# An antibody Fv against YajC, one mutation at a time

The target was YajC, a subunit of the Sec translocon accessory complex from Gemmatimonadota, possibly represented by just one domain: MLFGGLFAIFYFLLIRPQKKQQKAHDQMVKSLTKGDEIVTVGGVVGNVIHLTEDRITIKTAGDTRIEIDRAKIGRRLSGGD

The starting antibody Fv was: VH: DVQLQESGPGLVKPSQSLSLTCTVTGYSISRIANWNWIRQFPGNKLEWMGYILDEEDTEYNPSLKSRISITRDTSKNQFFLQLNSVTTEDTATYYCAILQTTFHYWGQGTLVTVSA VL: DIVLTQSPTIMSVSPGEKVTLTCSASSSIRDNGLYWYQQKPGSSPKVWIYSTSNLASGVPARFSGSGSGTSYSLTISSMEAEDAASYFCLQISNDPYTFGGGTKLELK

Co-folded model of the target and the binder:
């Protein structure tokens, strides 16, 4: 019983930072606007040109349009760099 | 630093076209961004006119879509506003702007008066 | 089109008082697409608060922003003379982008 309680507390300390990080990422993806530059999880770079509830369309350097699942957006790049 | 500067004629006659240039420095316009034109009427009401991301991706305010065109020239690092068939109600201060979550800049504005 | 309504059109506030400016949307918008601009006479609008709650560079800490859905606000914890200006909200969540009519904040 005591060891189970310690494991539960320890497990919660490990899980809580992951949930906070996921929430911050979800807010970033939710905040995307047209023109924003992003990097996908797979490393593809492009600018947002269209957004729907589930998908984001980016345009890459070769003027290729790629529809990306919102879950696969890695990070937003600061403007210009 | 990114800077946006509007230029063009300050006086336009009714029924003619209004043409403005936004000159961009400190950022290459060939990079896709949300390049906007906005105007502010006497009495301070603000109106979004439209944006261009690139030549294929433009949007205009429905109230203006029959007479507005926004284009760019990447070789000059400029983007442009054309508003056709103007009336005195088009008298306003015109701004170019970038409107993005992490990237937002405005020009200083240029007054355009429409009168005979 | 999403209509942004700012009321009242003019607000007079004494120094040191708390100020709350409101921006109501005709339908739900993404809170990260809501901006506040400050404009003083003779100057262009300046971004003041972006994405509902983030202060632009150089904006005093007495300012804050909040809201979601159809109801957004800009708050000044203690009114200062330099805060007298017109404040506009802007939404870029949906095309077409739309501005509120503005609230002119005056010092009593």
């Amino acid at each position: 019983m005591l060891f189970g309680g310690l494991f539960a507390i320890f497990y919660f300390l490990l899980i809580r930072p992951q949930k906070k990080q996921q929430k911050a990422h979800d807010q970033m993806v939710k905040s995307l606007t047209k023109g924003d530059e992003i990097v996908t999880v797979g490393g593809v770079v492009g600018n947002v040109i269209h957004l729907t509830e589930d998908r984001i369309t980016i345009k890459t350097a070769g003027d290729t349009r790629i529809e990306i699942d919102r879950a696969k957006i890695g990070r937003r790049l600061s403007g210009g760099d | 630093d990114v800077q946006l500067q509007e230029s063009g004629p300050g006086l336009v006659k009714p029924s003619q076209s209004l043409s403005l240039t936004c000159t961009v420095t400190g950022y290459s316009i060939s990079r896709i961004a949300n390049w906007n034109w906005i105007r502010q009427f006497p009495g301070n009401k603000l109106e979004w006119m439209g944006y261009i991301l690139d030549e294929e991706d433009t949007e205009y305010n429905p109230s203006l879509k029959s007479r507005i065109s926004i284009t760019r020239d990447t070789s000059k690092n400029q983007f442009f506003l054309q508003l056709n068939s103007v009336t005195t109600e088009d008298t306003a201060t015109y701004y170019c702007a970038i409107l993005q979550t992490t990237f937002h800049y405005w020009g200083q504005g240029t007054l355009v008066t429409v009168s005979a | 089109d999403i209509v942004l309504t700012q009321s009242p059109t003019i607000m007079s506030v004494s120094p040191g008082e708390k100020v709350t400016l409101t921006c109501s949307a005709s339908s739900s918008i993404r809170d990260n697409g809501l901006y506040w601009y400050q404009q003083k006479p003779g100057s262009s609008p300046k971004v003041w608060i972006y994405s509902t709650s983030n202060l632009a560079s150089g904006v005093p800490a007495r300012f804050s922003g909040s809201g979601s859905g159809t109801s957004y606000s800009l708050t000044i914890s203690s009114m200062e003379a330099e805060d007298a200006a017109s404040y506009f909200c802007l939404q870029i969540s949906n095309d077409p982008y739309t501005f509120g009519g503005g609230t002119k904040l005056e010092l009593k």

The site spanned the target's helical S31, the loop at T33 and K34, strand residues including N47, I49, K59 and R65, and the tail near G80. All structures and binding effects described here were computed, and none was measured. Numbering runs sequentially along each chain, and antibody residues are marked VH or VL.

## The VH loops

The first candidate, VH E59D in CDR-H2, scored above the starting design and became the running best. Aspartate kept the negative charge on a shorter side chain. Neither residue touched the target consistently, so the contacts did not explain the gain.

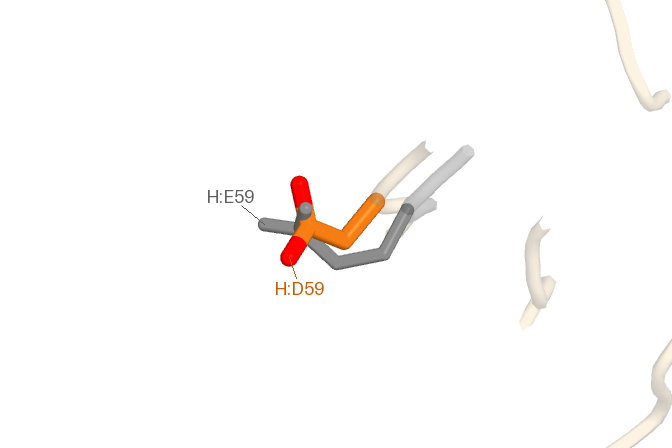
VH E59D, with no target residue near enough to draw; close-ups show the old side chain in gray, the new in orange and target residues in blue. Each close-up shows one of several predicted models, with close polar atoms joined by dashes; the text counts only contacts that most of the models share.

VH T101Y, in CDR-H3, raised predicted affinity again and joined VH E59D in the running best. Threonine had hydrogen-bonded to the backbone of target S31. Tyrosine instead lay against target S31 and R76, keeping the main-chain hydrogen bond to target T33. An aromatic ring offers arginine a broad surface to rest on, which may have outweighed the lost bond.

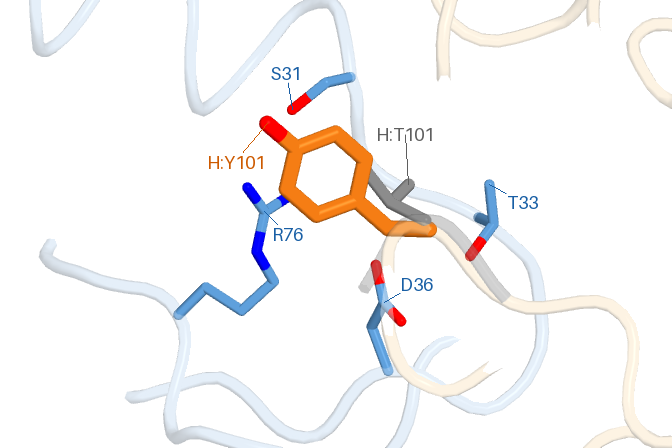
VH T101Y with target S31, T33, D36 and R76.

With VH I32S, in CDR-H1, predicted affinity was far lower. Isoleucine had packed against target N47 and K59, its backbone bonding to N47. Serine hydrogen-bonded to target N47 and the G35 backbone but gave up that packing, and VH Y101 lost its bond to target T33. Polar contacts apparently could not replace nonpolar bulk here.

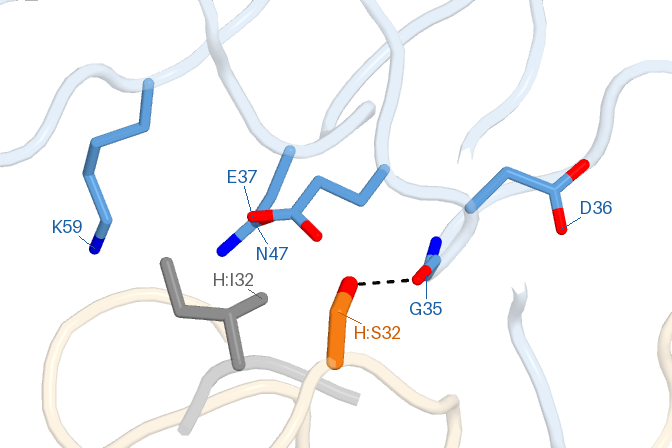
VH I32S with target G35, D36, E37, N47 and K59.

## CDR-L1 and the VH contacts at target K34 and G35

VL N32M, in CDR-L1, scored about level with the running best and was not kept. Both asparagine and methionine rested against target K30 and formed a backbone-to-backbone hydrogen bond with it. The asparagine amide therefore seemed dispensable.

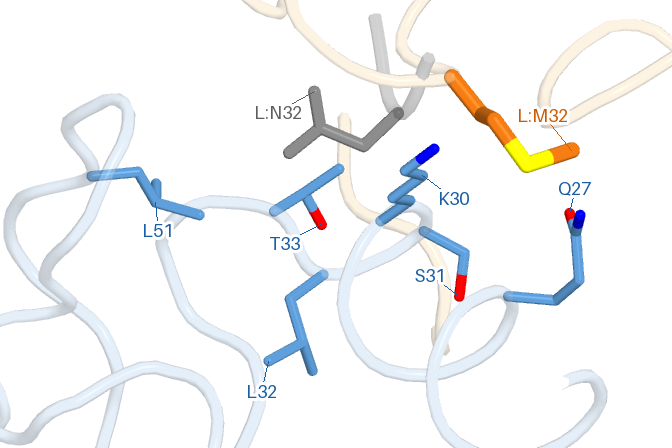
VL N32M with target Q27, K30, S31, L32, T33 and L51.

The candidate carrying VH Y51F, in CDR-H2, scored below the running best. Phenylalanine still lay against target K34 but, lacking the hydroxyl, lost tyrosine's hydrogen bond to it. VH N34 and L53 also lost touch with that lysine, suggesting that the hydroxyl helped hold it in place.

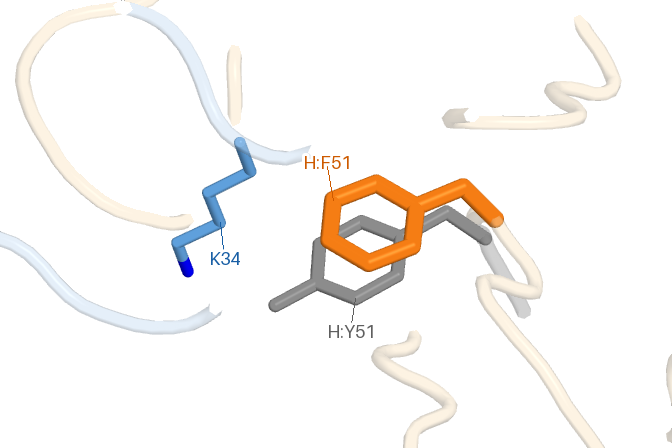
VH Y51F with target K34.

Predicted affinity was lower for VL R30Y, in CDR-L1. Arginine had packed against target T52 and the acidic E53, although it also sat near the positive target R70. Tyrosine removed that like-charge pairing but touched only E53, and the backbone bond from VL N32 to target K30 disappeared. Arginine's reach and charge may have been worth more than the repulsion cost.

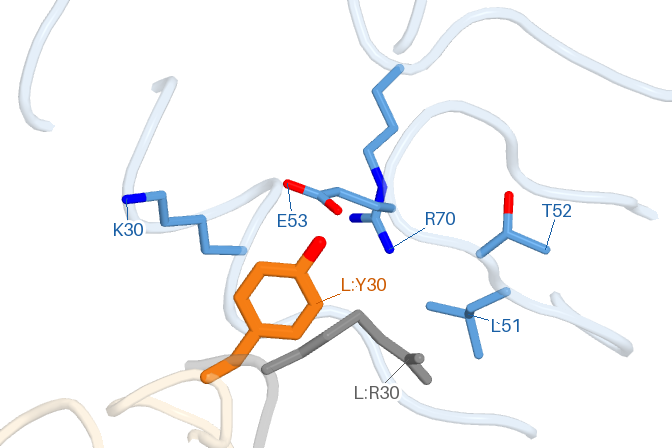
VL R30Y with target K30, L51, T52, E53 and R70.

VH A33G, in CDR-H1, scored far below the running best. Alanine had only grazed target G35, and the glycine variant could not be placed reliably on the target. So faint a contact did not explain the loss, though glycine's flexibility may have loosened the loop.

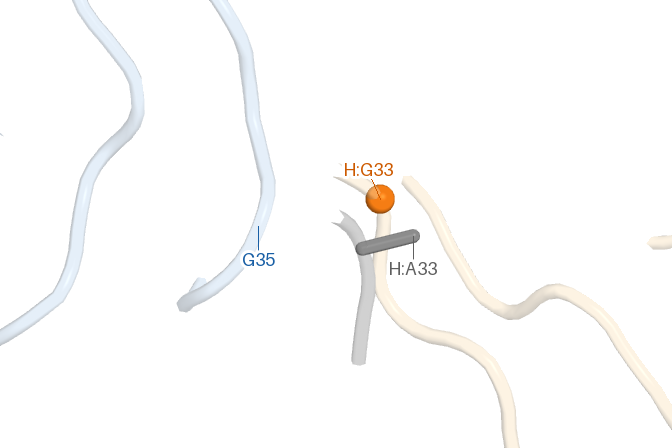
VH A33G with target G35.

VL R30S gave a much lower predicted affinity. Serine lost arginine's packing against target T52 and E53 and made no lasting contact of its own, while VL N32 again lost its bond to target K30. Arginine, tyrosine and serine thus ranked in order of how much of this loop they touched, suggesting that reach mattered.

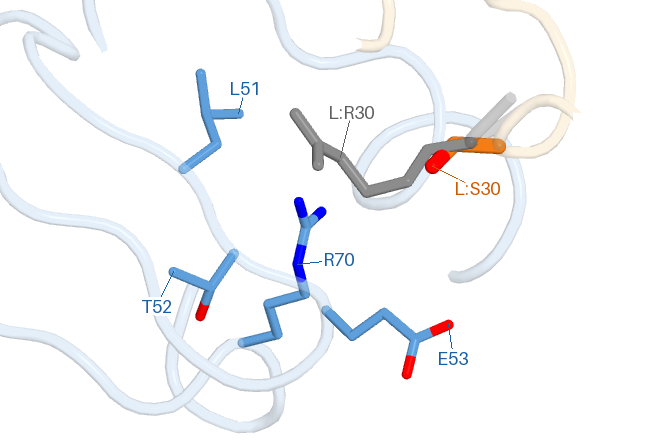
VL R30S with target L51, T52, E53 and R70.

## Around target S31

VH Y101N scored below the running best. Asparagine kept the backbone bond to target T33 and the contact with R76, but touched target D36 in place of S31. The bond between VL N32 and target K30 also went. A small amide probably could not span the surface that the ring had covered.

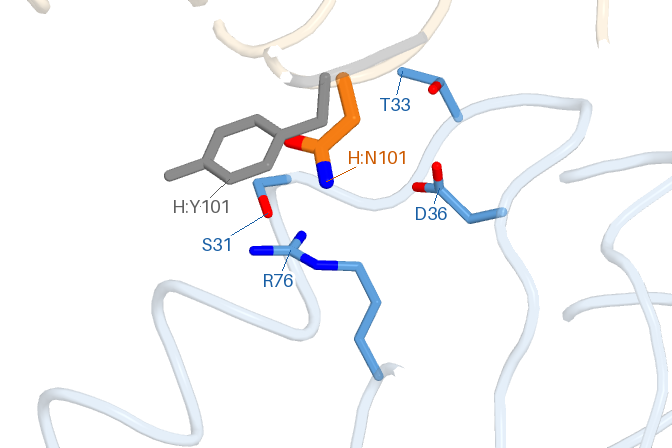
VH Y101N with target S31, T33, D36 and R76.

Next, VL N32S lowered predicted affinity. Serine still hydrogen-bonded to the backbone of target K30, but no longer through its own main chain, and its packing moved from target K30 to S31. Since methionine had been tolerated, the position seemed to need enough side chain to lie along K30 and preserve the backbone pairing.

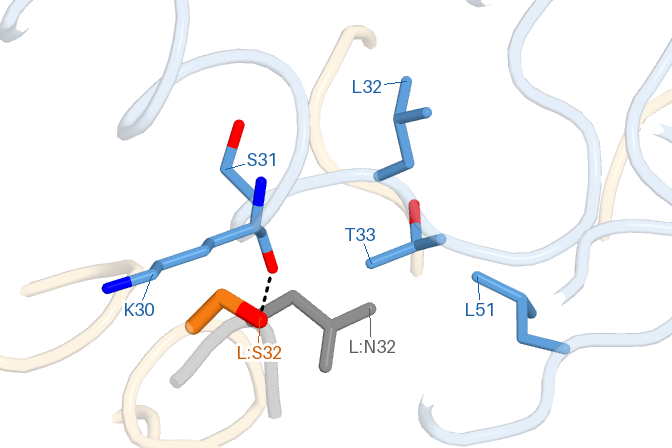
VL N32S with target K30, S31, L32, T33 and L51.

For VL S51F, in CDR-L2, predicted affinity came out lower. Serine had just brushed target S31, whereas phenylalanine pressed against both S31 and T33. However, VL I92 lost its contact with target T33, and VL N32 its backbone bond to target K30. The added bulk appeared to displace existing contacts.

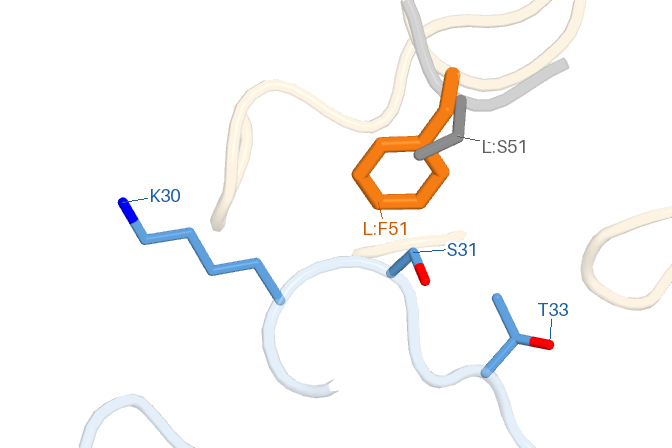
VL S51F with target K30, S31 and T33.

## The surface across target K34, I49 and K59

VH I32L left predicted affinity essentially unchanged and was not carried forward. Leucine preserved the backbone bond to target N47 and the packing against N47 and K59. It also reached target I49, though VH D57 lost contact with that residue. Together with the serine result, this suggested a need for aliphatic bulk, with some freedom in shape.

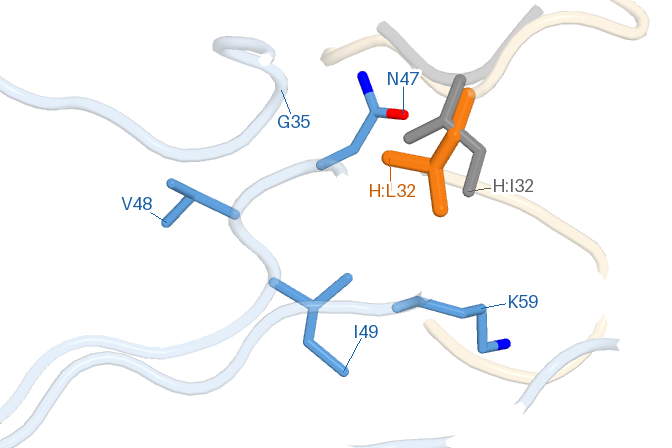
VH I32L with target G35, N47, V48, I49 and K59.

VL D95Y, in CDR-L3, scored below the running best. Aspartate had formed a salt bridge with target K34, while tyrosine found no stable partner. VH D59 picked up a salt bridge to the same lysine, but this apparently did not make up for losing the acid on the VL side.

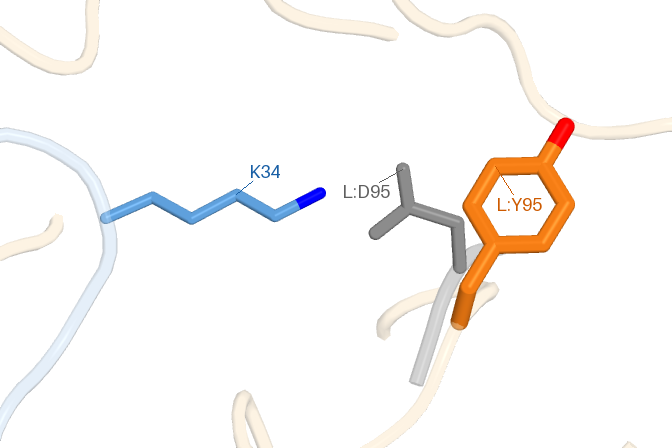
VL D95Y with target K34.

Predicted affinity also fell with VH L53I, in CDR-H2. Both isomers packed against target K34 and I49, so the contacts offered no explanation. Isoleucine branches closer to the backbone and may have fitted less comfortably.

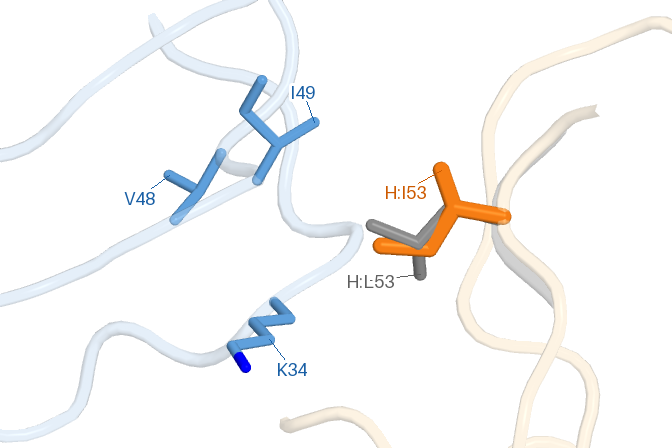
VH L53I with target K34, V48 and I49.

VH D54E, in the same loop, scored far below the running best. Aspartate had formed a salt bridge with target K59 while lying near the negative target D63. The glutamate variant yielded no trustworthy binding arrangement, so its contacts were unknown. An extra methylene may have misplaced the charge between an attractive neighbor and a repulsive one.

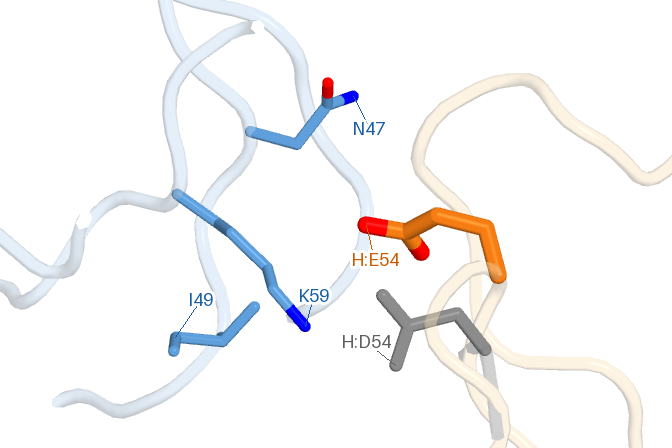
VH D54E, overlaid on the earlier design's pose, with target N47, I49 and K59.

## CDR-H3 beside target R76

VH Y101W had a lower predicted affinity than the running best. Tryptophan retained the contact with target R76 and the backbone bond to T33, but not the packing on S31. VH Q100 gained a contact with target D36, while VL N32 lost its bond to target K30. Of the residues tried here, only tyrosine packed against both S31 and R76, suggesting that fit mattered more than size.

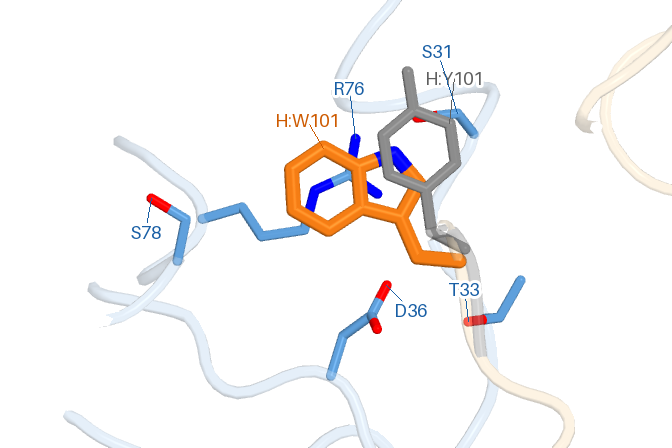
VH Y101W with target S31, T33, D36, R76 and S78.

## What the target wants from a binder

The best design overall carried VH E59D and VH T101Y. It scored far above the start, and its interface was predicted with moderate confidence.

Its sequence was: VH: DVQLQESGPGLVKPSQSLSLTCTVTGYSISRIANWNWIRQFPGNKLEWMGYILDEEDTDYNPSLKSRISITRDTSKNQFFLQLNSVTTEDTATYYCAILQYTFHYWGQGTLVTVSA VL: DIVLTQSPTIMSVSPGEKVTLTCSASSSIRDNGLYWYQQKPGSSPKVWIYSTSNLASGVPARFSGSGSGTSYSLTISSMEAEDAASYFCLQISNDPYTFGGGTKLELK

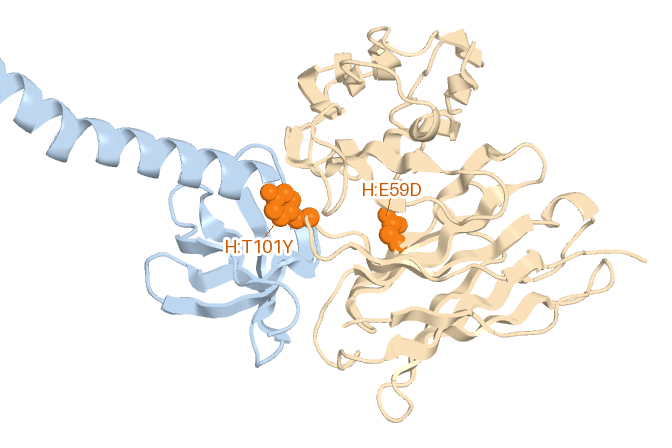
The final complex, with the target in pale blue, the Fv in pale orange and side chains that differ from the start as orange spheres.

The predictions favored surrounding target K34 with a hydrogen-bonding tyrosine at VH 51, leucine at VH 53 and an acid at VL 95. Around target N47 and K59, they favored isoleucine or leucine at VH 32 and the short aspartate at VH 54. VH E56 and D57 added salt bridges to target K59 and R65, although neither was varied.

Elsewhere, the predictions preferred tyrosine at VH 101 to span target S31 and R76, arginine at VL 30 to reach target T52 and E53, and asparagine or methionine at VL 32 alongside target K30. Aspartate at VH 59 and alanine at VH 33 were preferred despite little or no direct contact.

The predictions argued against shrinking VH 32 or VL 30 to serine, placing glycine at VH 33 and lengthening the acid at VH 54, all of which carried large penalties. They also disfavored extra bulk at VL 51 or VH 101 and changes that disturbed the backbone pairing between VL 32 and target K30.